The target is flagellin N-methylase from Methanoregulaceae; the sequence shown may be one domain of it.

Target sequence: MAYFCQQCGECCSVMGQVFSIIRQLDEFRFLFRNEYTGDTREVEVAPPLRRLFAESLIPAEWENPCPFLRRDQPLGLSFCTVHQTRPDVCREYQCWRVLVLDREGRRVARVMERRYLCLEDEGLRGKWEEFRESADGLEGEDWDRAVIGFFRGLGFRVCV

Starting binder sequence: NLSPKEMARKGLDRLMRIGDPDASLLIRMLTAYLMRNFGKEITEEEAKEIVVEEIKKRHPELFQ

Here is the predicted structure of the unmutated complex.
């Protein structure tokens, strides 16, 4: 089953690495290029999101966000303001199955669709490798539950 | 400037920071990336071979 976007903003917060605005066509329409493939598409800020797009502050913790990503502070959600017209690649990237954060909100680890754990805090490598052996026989939800318990037991925040 | 292999590796590292990409998506994006930058020097098949080798070396789990 494919995961639905949880509007946490994590994936889109680094999409500035992939996309550039090449040209602004008018106030809310842009030519938007995938810098890897060269594909260029017209995108439009959806009318209900135009105020959010124009007026909201971009969170400082977003290192290189997609130019169209915005945070609605009252709702606590992040929005792709060009969602209807977004490039196909934005549909092909899946949301994290498991995201692990420290208390400062920095990424510690994430679980890819398979059983791959991308460990971003190398200081945890030893503990992770010991734990991974104990979880080796688990599959599916049991594996996920064990991994979540491991990181929560170490005091990390785990988003699912 | 970067060689095709160095460029593929750098692009791969950046793309792995985004979501949960599968091997097919990475191959398509990075092969196109190499062709845009080295298309007069290498064929698309050569670019794909470079990209697949880099992914297998650094993220072999994506081919499971």
């Amino acid at each position: 089953m494919a995961y639905f976007c949880q509007q946490c903003g994590e994936c889109c917060s680094v999409m500035g690495q992939v996309f550039s605005i090449i040209r602004q066509l008018d106030e809310f329409r842009f030519l938007f290029r995938n810098e890897y493939t060269g594909d260029t598409r017209e995108v439009e800020v959806a009318p209900p999101l135009r105020r959010l797009f124009a007026e909201s502050l971009i969170p400082a913790e977003w290192e290189n966000p997609c130019p169209f990503l915005r945070r609605d502070q009252p709702l606590g959600l992040s929005f792709c303001t060009v969602h209807q017209t977004r490039p196909d690649v934005c549909r092909e990237y899946q949301c994290w199955r498991v995201l692990v954060l420290d208390r400062e909100g920095r990424r510690v680890a994430r679980v890819m669709e398979r059983r791959y754990l991308c460990l971003e805090d190398e200081g945890l490598r030893g503990k992770w490798e010991e734990f991974r052996e104990s979880a080796d026989g688990l599959e599916g939800e049991d594996w996920d539950r064990a991994v979540i318990g491991f990181f929560r037991g170490l005091g990390f925040r785990v988003c699912v | 400037n970067l060689s095709p292999k160095e460029m593929a590796r750098k692009g791969l590292d950046r793309l792995m920071r985004i979501g949960d990409p599968d091997a097919s998506l990475l191959i398509r994006m990075l092969t196109a990336y190499l062709m845009r930058n080295f298309g007069k020097e290498i064929t698309e098949e050569e670019a794909k071979e470079i990209v697949v080798e880099e992914i297998k070396k650094r993220h072999p789990e994506l081919f499971q």

Structures and outcomes alike are computed, not measured: each effect on binding is a prediction, obtained by scoring an interface that a model has generated.

### Step 1: P21K/L25K

The substitutions P21K and L25K, made together in the starting design (the first template), are predicted to weaken binding by a large margin. In the template, Pro21, in the loop after the binder's first helix, rests against the target's Tyr93, and Leu25, in the second helix, covers Glu92 and Tyr93. The model settles on no reliable placement for the double variant, so the new contacts are unknown. A plausible reason is that two charged lysines are poor replacements for nonpolar side chains against an aromatic ring. The template is unchanged.

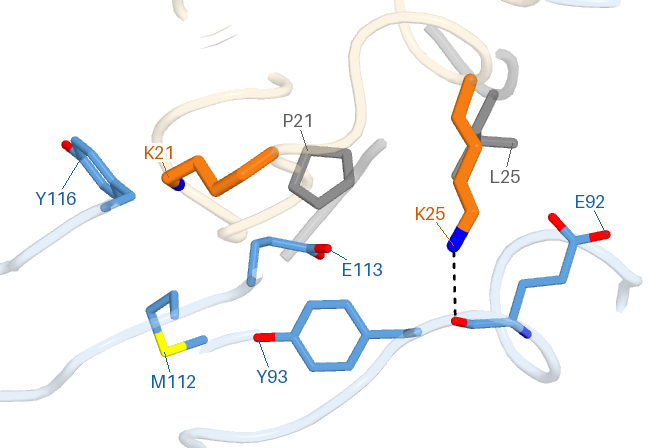
Close-up of P21K/L25K, with the old side chains in gray, the new ones in orange and target residues including Glu92, Tyr93 and Tyr116 in blue. The close-ups each come from a single predicted structure, whose polar contacts are dashed; the text goes by what most predictions agree on, which may be fewer bonds.

### Step 2: E61S

With E61S, the modelled interface deteriorates severely. Glu61 lies in the binder's C-terminal loop, where it packs against the target's Tyr116. Serine is much shorter, and probably covers less of that tyrosine, but the variant's pose is too uncertain to show what replaces the contact. Glu61 stays in the template.

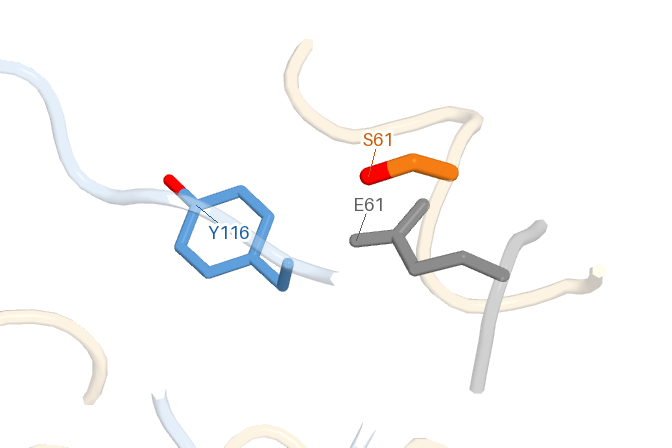
Close-up of E61S beside the target's Tyr116.

### Step 3: M29Q/Y33F

The pair M29Q and Y33F, both in the second helix, ranks far lower than the template. Before the change, Met29 packs on the target's Tyr36 and Val89, while Tyr33 packs on Tyr36 and pairs with it backbone to backbone. No trustworthy pose emerges afterwards. Glutamine's polarity may suit the Tyr36 and Val89 surface less well than methionine, although the pair cannot show which substitution matters. Neither is kept.

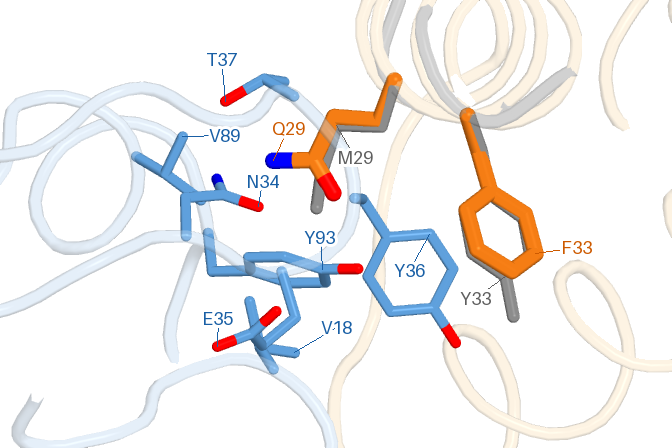
Close-up of M29Q/Y33F, the variant laid onto the earlier design's pose, with the target's Tyr36 and Val89 among the residues drawn.

### Step 4: P21D/L25W

P21D together with L25W is inferior by the score, a plain loss rather than a drastic one. The same two template contacts are at stake: Pro21 on Tyr93, and Leu25 on Glu92 and Tyr93. Aspartate brings a negative charge into a region that already holds the target's Glu92 and Glu113, which may count against it; tryptophan is nonpolar but much larger than leucine. The variant's interface is not modelled with confidence, so the two effects stay entangled. The template keeps Pro21 and Leu25.

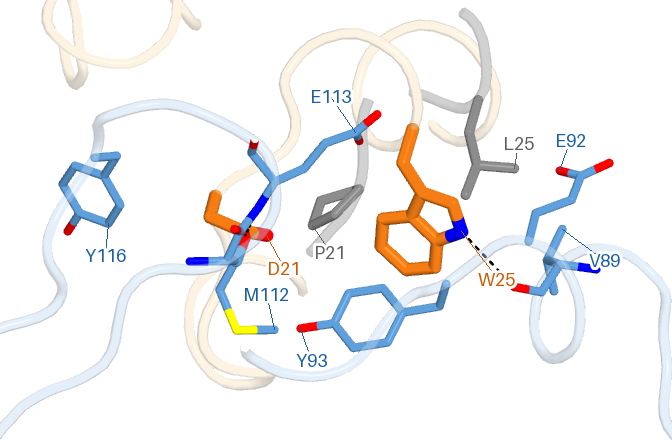
Close-up of P21D/L25W near the target's Glu92, Tyr93 and Glu113.

### Step 5: R58N/E61W

R58N, at the end of the third helix, and E61W, in the loop beyond it, together rank higher than the template. Arg58 has no steady target contact, and neither does Asn58. Glu61 packs on Tyr116 in the template, yet Trp61 shows no lasting contact in this model. The listed contacts therefore do not explain the gain, and the pair does not reveal which substitution provides it. Both are carried forward in the new template.

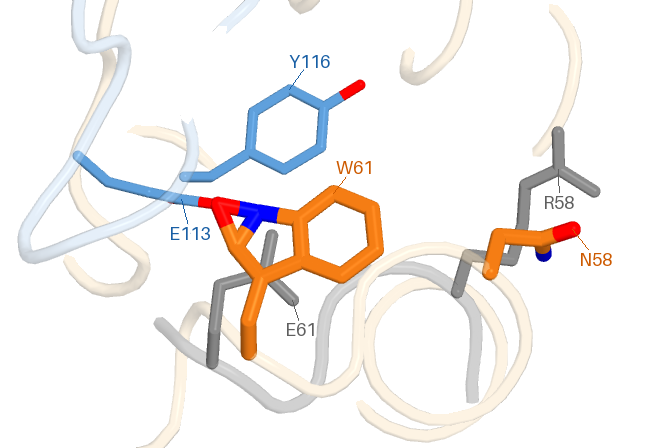
Close-up of R58N/E61W near the target's Glu113 and Tyr116.

### Step 6: R14K/P21I

Combining R14K, in the first helix, with P21I, in the following loop, is predicted to weaken binding greatly. Lys14 keeps the backbone hydrogen bond to the target's Gln17 but loses the side-chain packing that Arg14 has there, and Ile21 only grazes Tyr93. Elsewhere, Leu15 loses a backbone hydrogen bond to Tyr93, Ile18 leaves Cys11, and Leu25 leaves Tyr93. The thinner contact around Tyr93 is a likely contributor, but the two substitutions cannot be separated. The template stands.

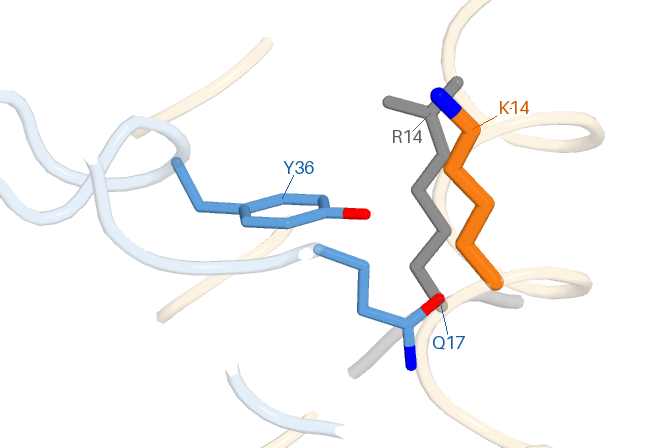
Close-up of R14K near the target's Gln17 and Tyr36.

### Step 7: Y33N

By the score, the single substitution Y33N is superior to the template. Residue 33 sits in the second helix facing the target's Tyr36. Asn33 retains both the backbone-to-backbone hydrogen bond and the packing on Tyr36, and Asp20 gains packing on Gln94. Since the backbone pairing does not need tyrosine's ring, a smaller polar side chain can plausibly be accommodated; why it scores better is not evident from the contacts. Asn33 joins the template.

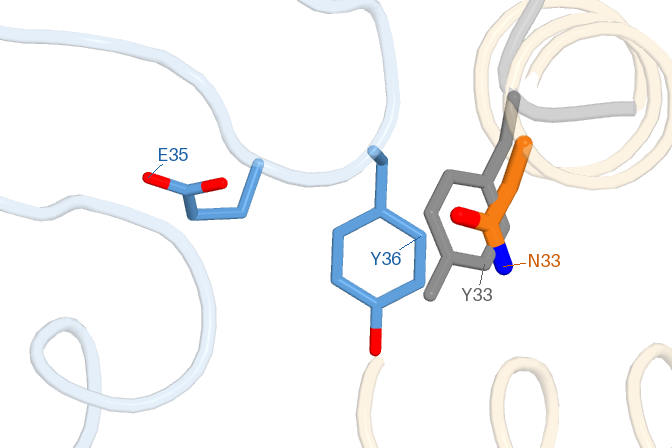
Close-up of Y33N near the target's Glu35 and Tyr36.

### Step 8: M29E

M29E, in the second helix, makes the modelled interface deteriorate sharply. Glu29 forms a hydrogen bond to the target's Asn34 and still packs on Val89, but Met29's contact with Tyr36 disappears. Further away, Arg14 gains a hydrogen bond to Gln17 and Arg17 packs on Val14, while Arg17 loses its salt bridge with Glu120, Ile18 its packing on Val14, and Asp20 its packing on Gln94. The new polar contact apparently does not offset these losses in this template, which keeps Met29.

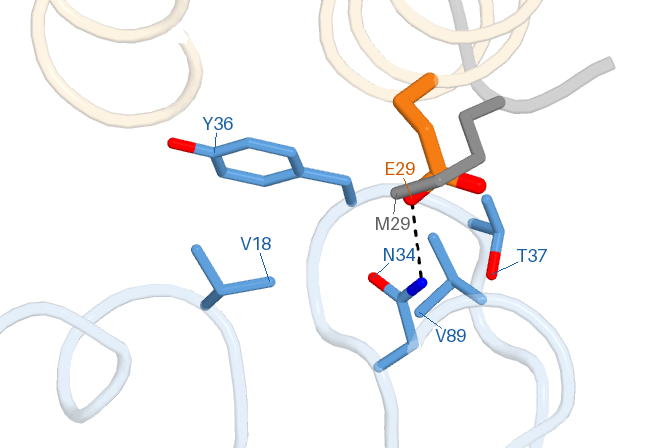
Close-up of M29E near the target's Asn34, Tyr36 and Val89.

### Step 9: I18F/G19W

Placing two aromatic residues side by side in the first loop, I18F and G19W, ranks far below the template. Ile18 packs on the target's Cys11, Val14, Met15 and Tyr93 and has a backbone hydrogen bond to Arg110; Phe18 retains only Val14. Trp19 covers Cys11, Met15 and Tyr93, where Gly19 made only glancing contacts. Asp20 gains a salt bridge with Arg110, but Arg17 loses its own with Glu120. The added bulk probably displaces the loop from a close fit. Ile18 and Gly19 remain.

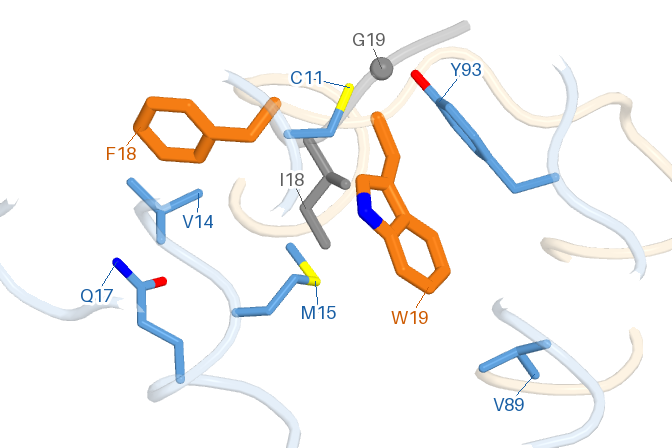
Close-up of I18F/G19W, the old binder laid onto the new pose, near the target's Cys11, Met15 and Tyr93.

### Step 10: G11F

G11F, in the first helix, is predicted to weaken binding by a wide margin. Gly11 lies close to the target's Tyr36 with hardly any contact, whereas Phe11 packs on it. The gain of an aromatic contact thus accompanies a much poorer result. Crowding by the large ring is a reasonable suspicion, though the contacts show no specific loss. Gly11 is retained.

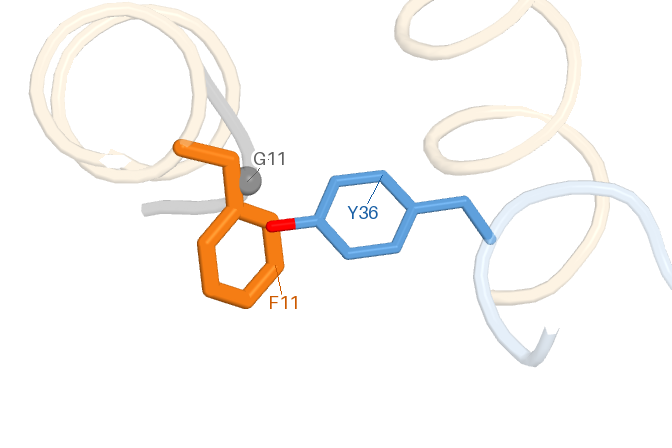
Close-up of G11F beside the target's Tyr36.

### Step 11: R17L

Replacing the first helix's Arg17 in R17L gives a variant far inferior by the score. Arg17 forms a salt bridge with the target's Glu120 and a backbone hydrogen bond to Arg110, despite lying near the like-charged Arg107. Leu17 has only a faint contact with Val14. An uncharged side chain cannot make the salt bridge, which probably accounts for part of the drop. The template keeps its arginine.

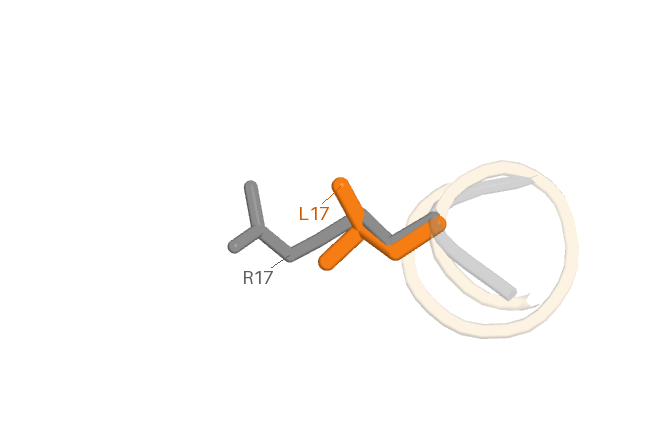
Close-up of R17L, the old binder laid onto the new pose, with no target residue close enough to be drawn.

### Step 12: R14M/I18F

R14M and I18F, introduced together, rank lower than the template, by a plain margin. Met14 exchanges Gln17 for Val18 and Tyr36. Phe18 packs on Glu10, Cys11 and Val14, but gives up Met15, Tyr93 and the backbone hydrogen bond to Arg110. Gly19 gains a backbone hydrogen bond to Tyr93, while Leu15 loses Tyr36 and Arg17 loses its salt bridge with Glu120. Phenylalanine's different size and shape may fit this loop less well than isoleucine, but the pair leaves that unproven. Neither is carried forward.

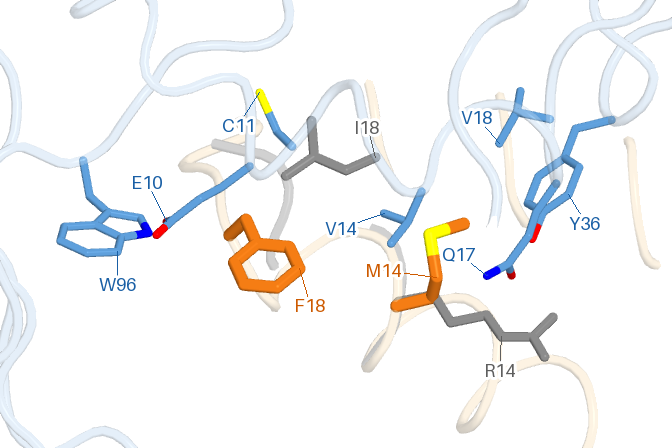
Close-up of R14M/I18F, the old binder laid onto the new pose, near the target's Cys11, Val14, Val18 and Tyr36.

### Step 13: R14P

The modelled interface improves with R14P, again in the first helix. Arg14 packs only on the target's Gln17; Pro14 packs on Val14, Gln17 and Val18. Lys10 and Gly11 gain backbone hydrogen bonds to Gln17 and Tyr36, and Arg17 reaches Cys11. In exchange, Leu15 loses its backbone hydrogen bond to Tyr93, Arg17 its salt bridge with Glu120, and Ile18 its contact with Val14. A compact nonpolar residue plausibly suits the two valines better than a charged one. Pro14 enters the template.

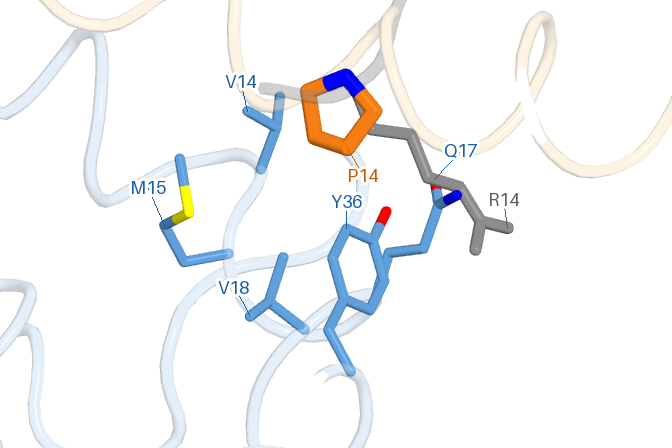
Close-up of R14P, the old binder laid onto the new pose, near the target's Val14, Gln17 and Val18.

### Step 14: L25H

L25H, in the second helix, ranks far lower than the template. Leu25 packs on the target's Tyr93; His25 makes only light contact with Val89 and Glu92, and the whole pose shifts. Pro14 loses Val14, Met16 its backbone hydrogen bond to Arg110, and Arg17 its packing on Cys11. Histidine is more polar than leucine, which may make it a weaker partner for this surface. Leu25 stays.

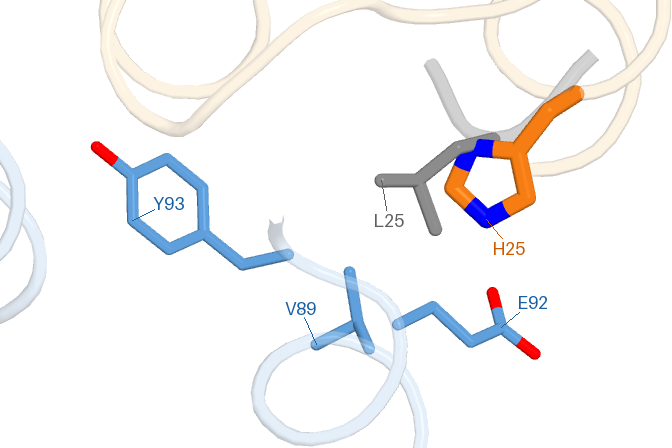
Close-up of L25H near the target's Val89, Glu92 and Tyr93.

### Step 15: N33F

N33F leaves the predicted binding essentially level with the template. Phe33 preserves the backbone-to-backbone hydrogen bond and the packing on the target's Tyr36, just as Asn33 does. The one recorded loss is Trp61's packing on Tyr116. The unchanged local contacts are consistent with the near tie, and the template keeps Asn33.

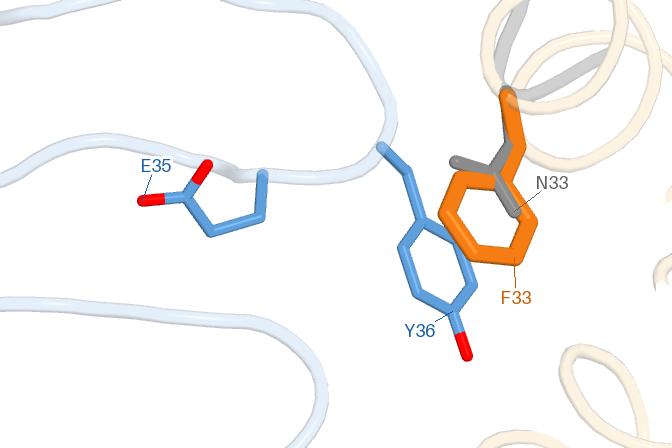
Close-up of N33F near the target's Glu35 and Tyr36.

### Step 16: M29E/W61F

M29E, now paired with W61F in the C-terminal loop, is predicted to strengthen binding. Glu29 again bonds to the target's Asn34 and packs on Val89 without Met29's contact to Tyr36. Phe61 keeps Trp61's packing on Tyr116 and adds Arg132. Met16 gains Met112 and His59 a hydrogen bond to Tyr116, although Asp22 now sits near the like-charged Glu113 and Arg17 loses a salt bridge with Glu63. These added contacts may outweigh the losses. M29E alone scored far worse in step 8, but that template also had Arg14, so the gain cannot be assigned to W61F. Both substitutions enter the template.

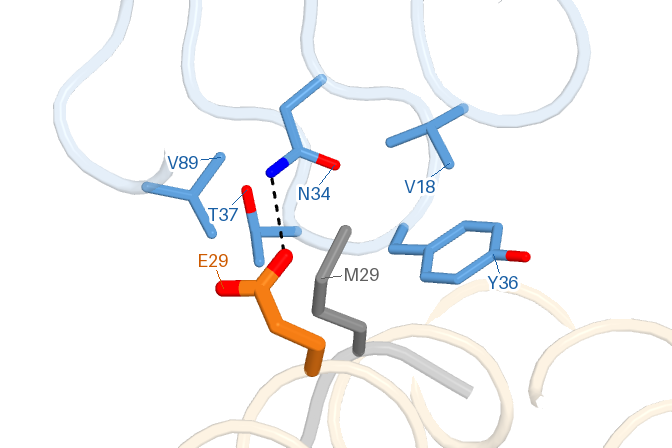
Close-up of M29E near the target's Asn34, Tyr36 and Val89.

### Step 17: A32M

A32M, in the second helix, scores about the same as the template. Ala32 and Met32 both pack on the target's Thr37, and the longer side chain reaches no additional target residue. The side chain of Gln64 gains a hydrogen bond to the backbone of Arg115, with no clear benefit. Ala32 is kept.

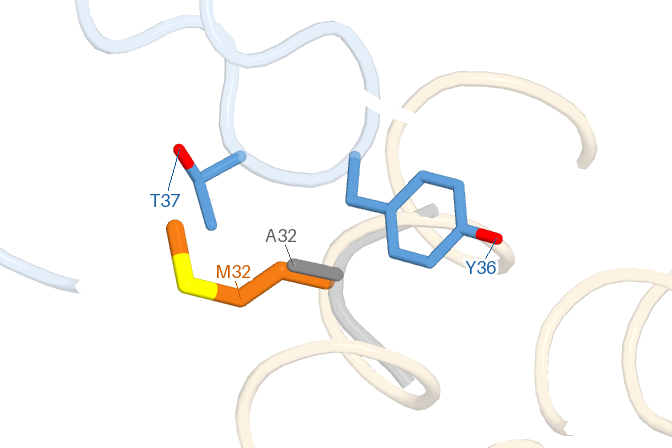
Close-up of A32M near the target's Tyr36 and Thr37.

### Step 18: D22G/L62G

Two glycines, D22G in the first loop and L62G in the C-terminal loop, make the modelled interface far worse. Asp22 lies near the target's like-charged Glu113, and Gly22 has no steady contact. Leu62 packs on Met112, Glu113 and Tyr116, whereas Gly62 only brushes Tyr116. Ile18 gains Cys11, but Met16 loses both its backbone hydrogen bond to Arg110 and its packing on Met112, and Arg17 loses its salt bridge with Glu10. Removing leucine's nonpolar side chain is the likelier cause, though the pair does not isolate it. The template is unchanged.

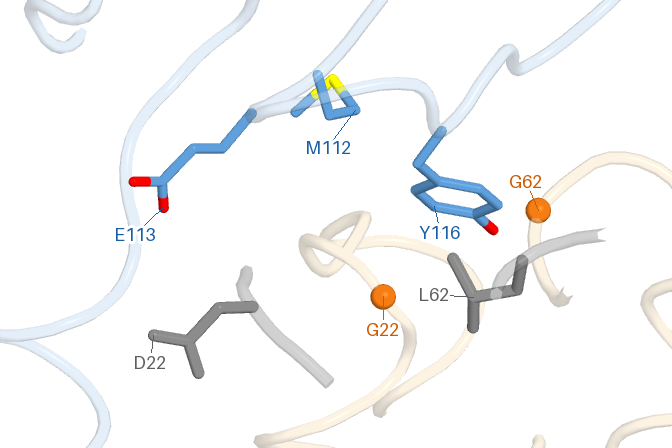
Close-up of D22G/L62G near the target's Met112, Glu113 and Tyr116.

### Final design

The best design overall is the template from step 16. It carries R14P, M29E, Y33N, R58N and, relative to the start, E61F. It ranks far higher than the starting design, and its interface is modelled with confidence.

Final binder sequence: NLSPKEMARKGLDPLMRIGDPDASLLIRELTANLMRNFGKEITEEEAKEIVVEEIKKNHPFLFQ

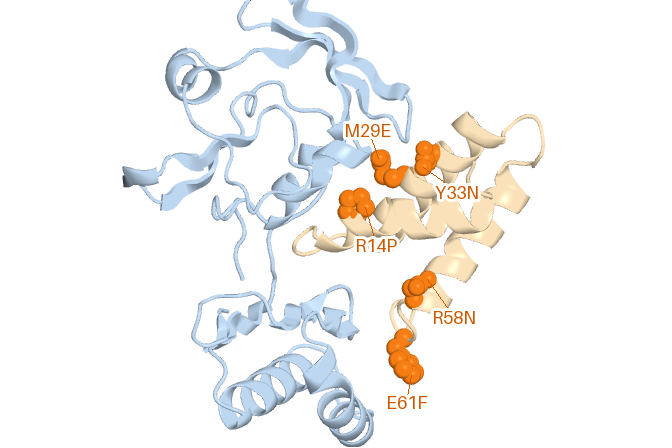
The whole final complex, with the target in pale blue, the binder in pale orange and the side chains that differ from the start as orange spheres.

### What this target wants from a binder

The predictions favor a nonpolar residue of leucine's size at position 25, against the target's Val89, Glu92 and Tyr93. Histidine alone scores far worse there, and lysine and tryptophan lose in pairs. Position 17 favors arginine, whose salt-bridge partner varies among acidic target residues; leucine forfeits that option. Position 14 favors compact proline beside Val14 and Val18, while position 11 favors glycine over phenylalanine.

At position 61, facing Tyr116, serine fares badly, whereas tryptophan and then phenylalanine appear in improved pairs, so an aromatic residue looks favorable but is not proven alone. Glutamate at 29 depends on its context: it loses in one template and belongs to a winning pair in another. Position 33 accepts asparagine or phenylalanine about equally in the later template, and position 32 tolerates alanine or methionine.

Other lessons are less certain. Ile18, Gly19 and Leu62 look worth keeping, but their replacements were tried only in combination, as were those of Pro21. Arg28, which forms a salt bridge with Glu92, and Asp20, whose side chain bonds to the backbone of Glu113, contribute to the final interface without having been tested. Overall, the predictions favor nonpolar contact around Tyr93 and Met112 and arginines facing the target's acidic residues. They advise against bulk at Gly11, and suggest caution with bulk in the first loop and with trimming the C-terminal loop's side chains.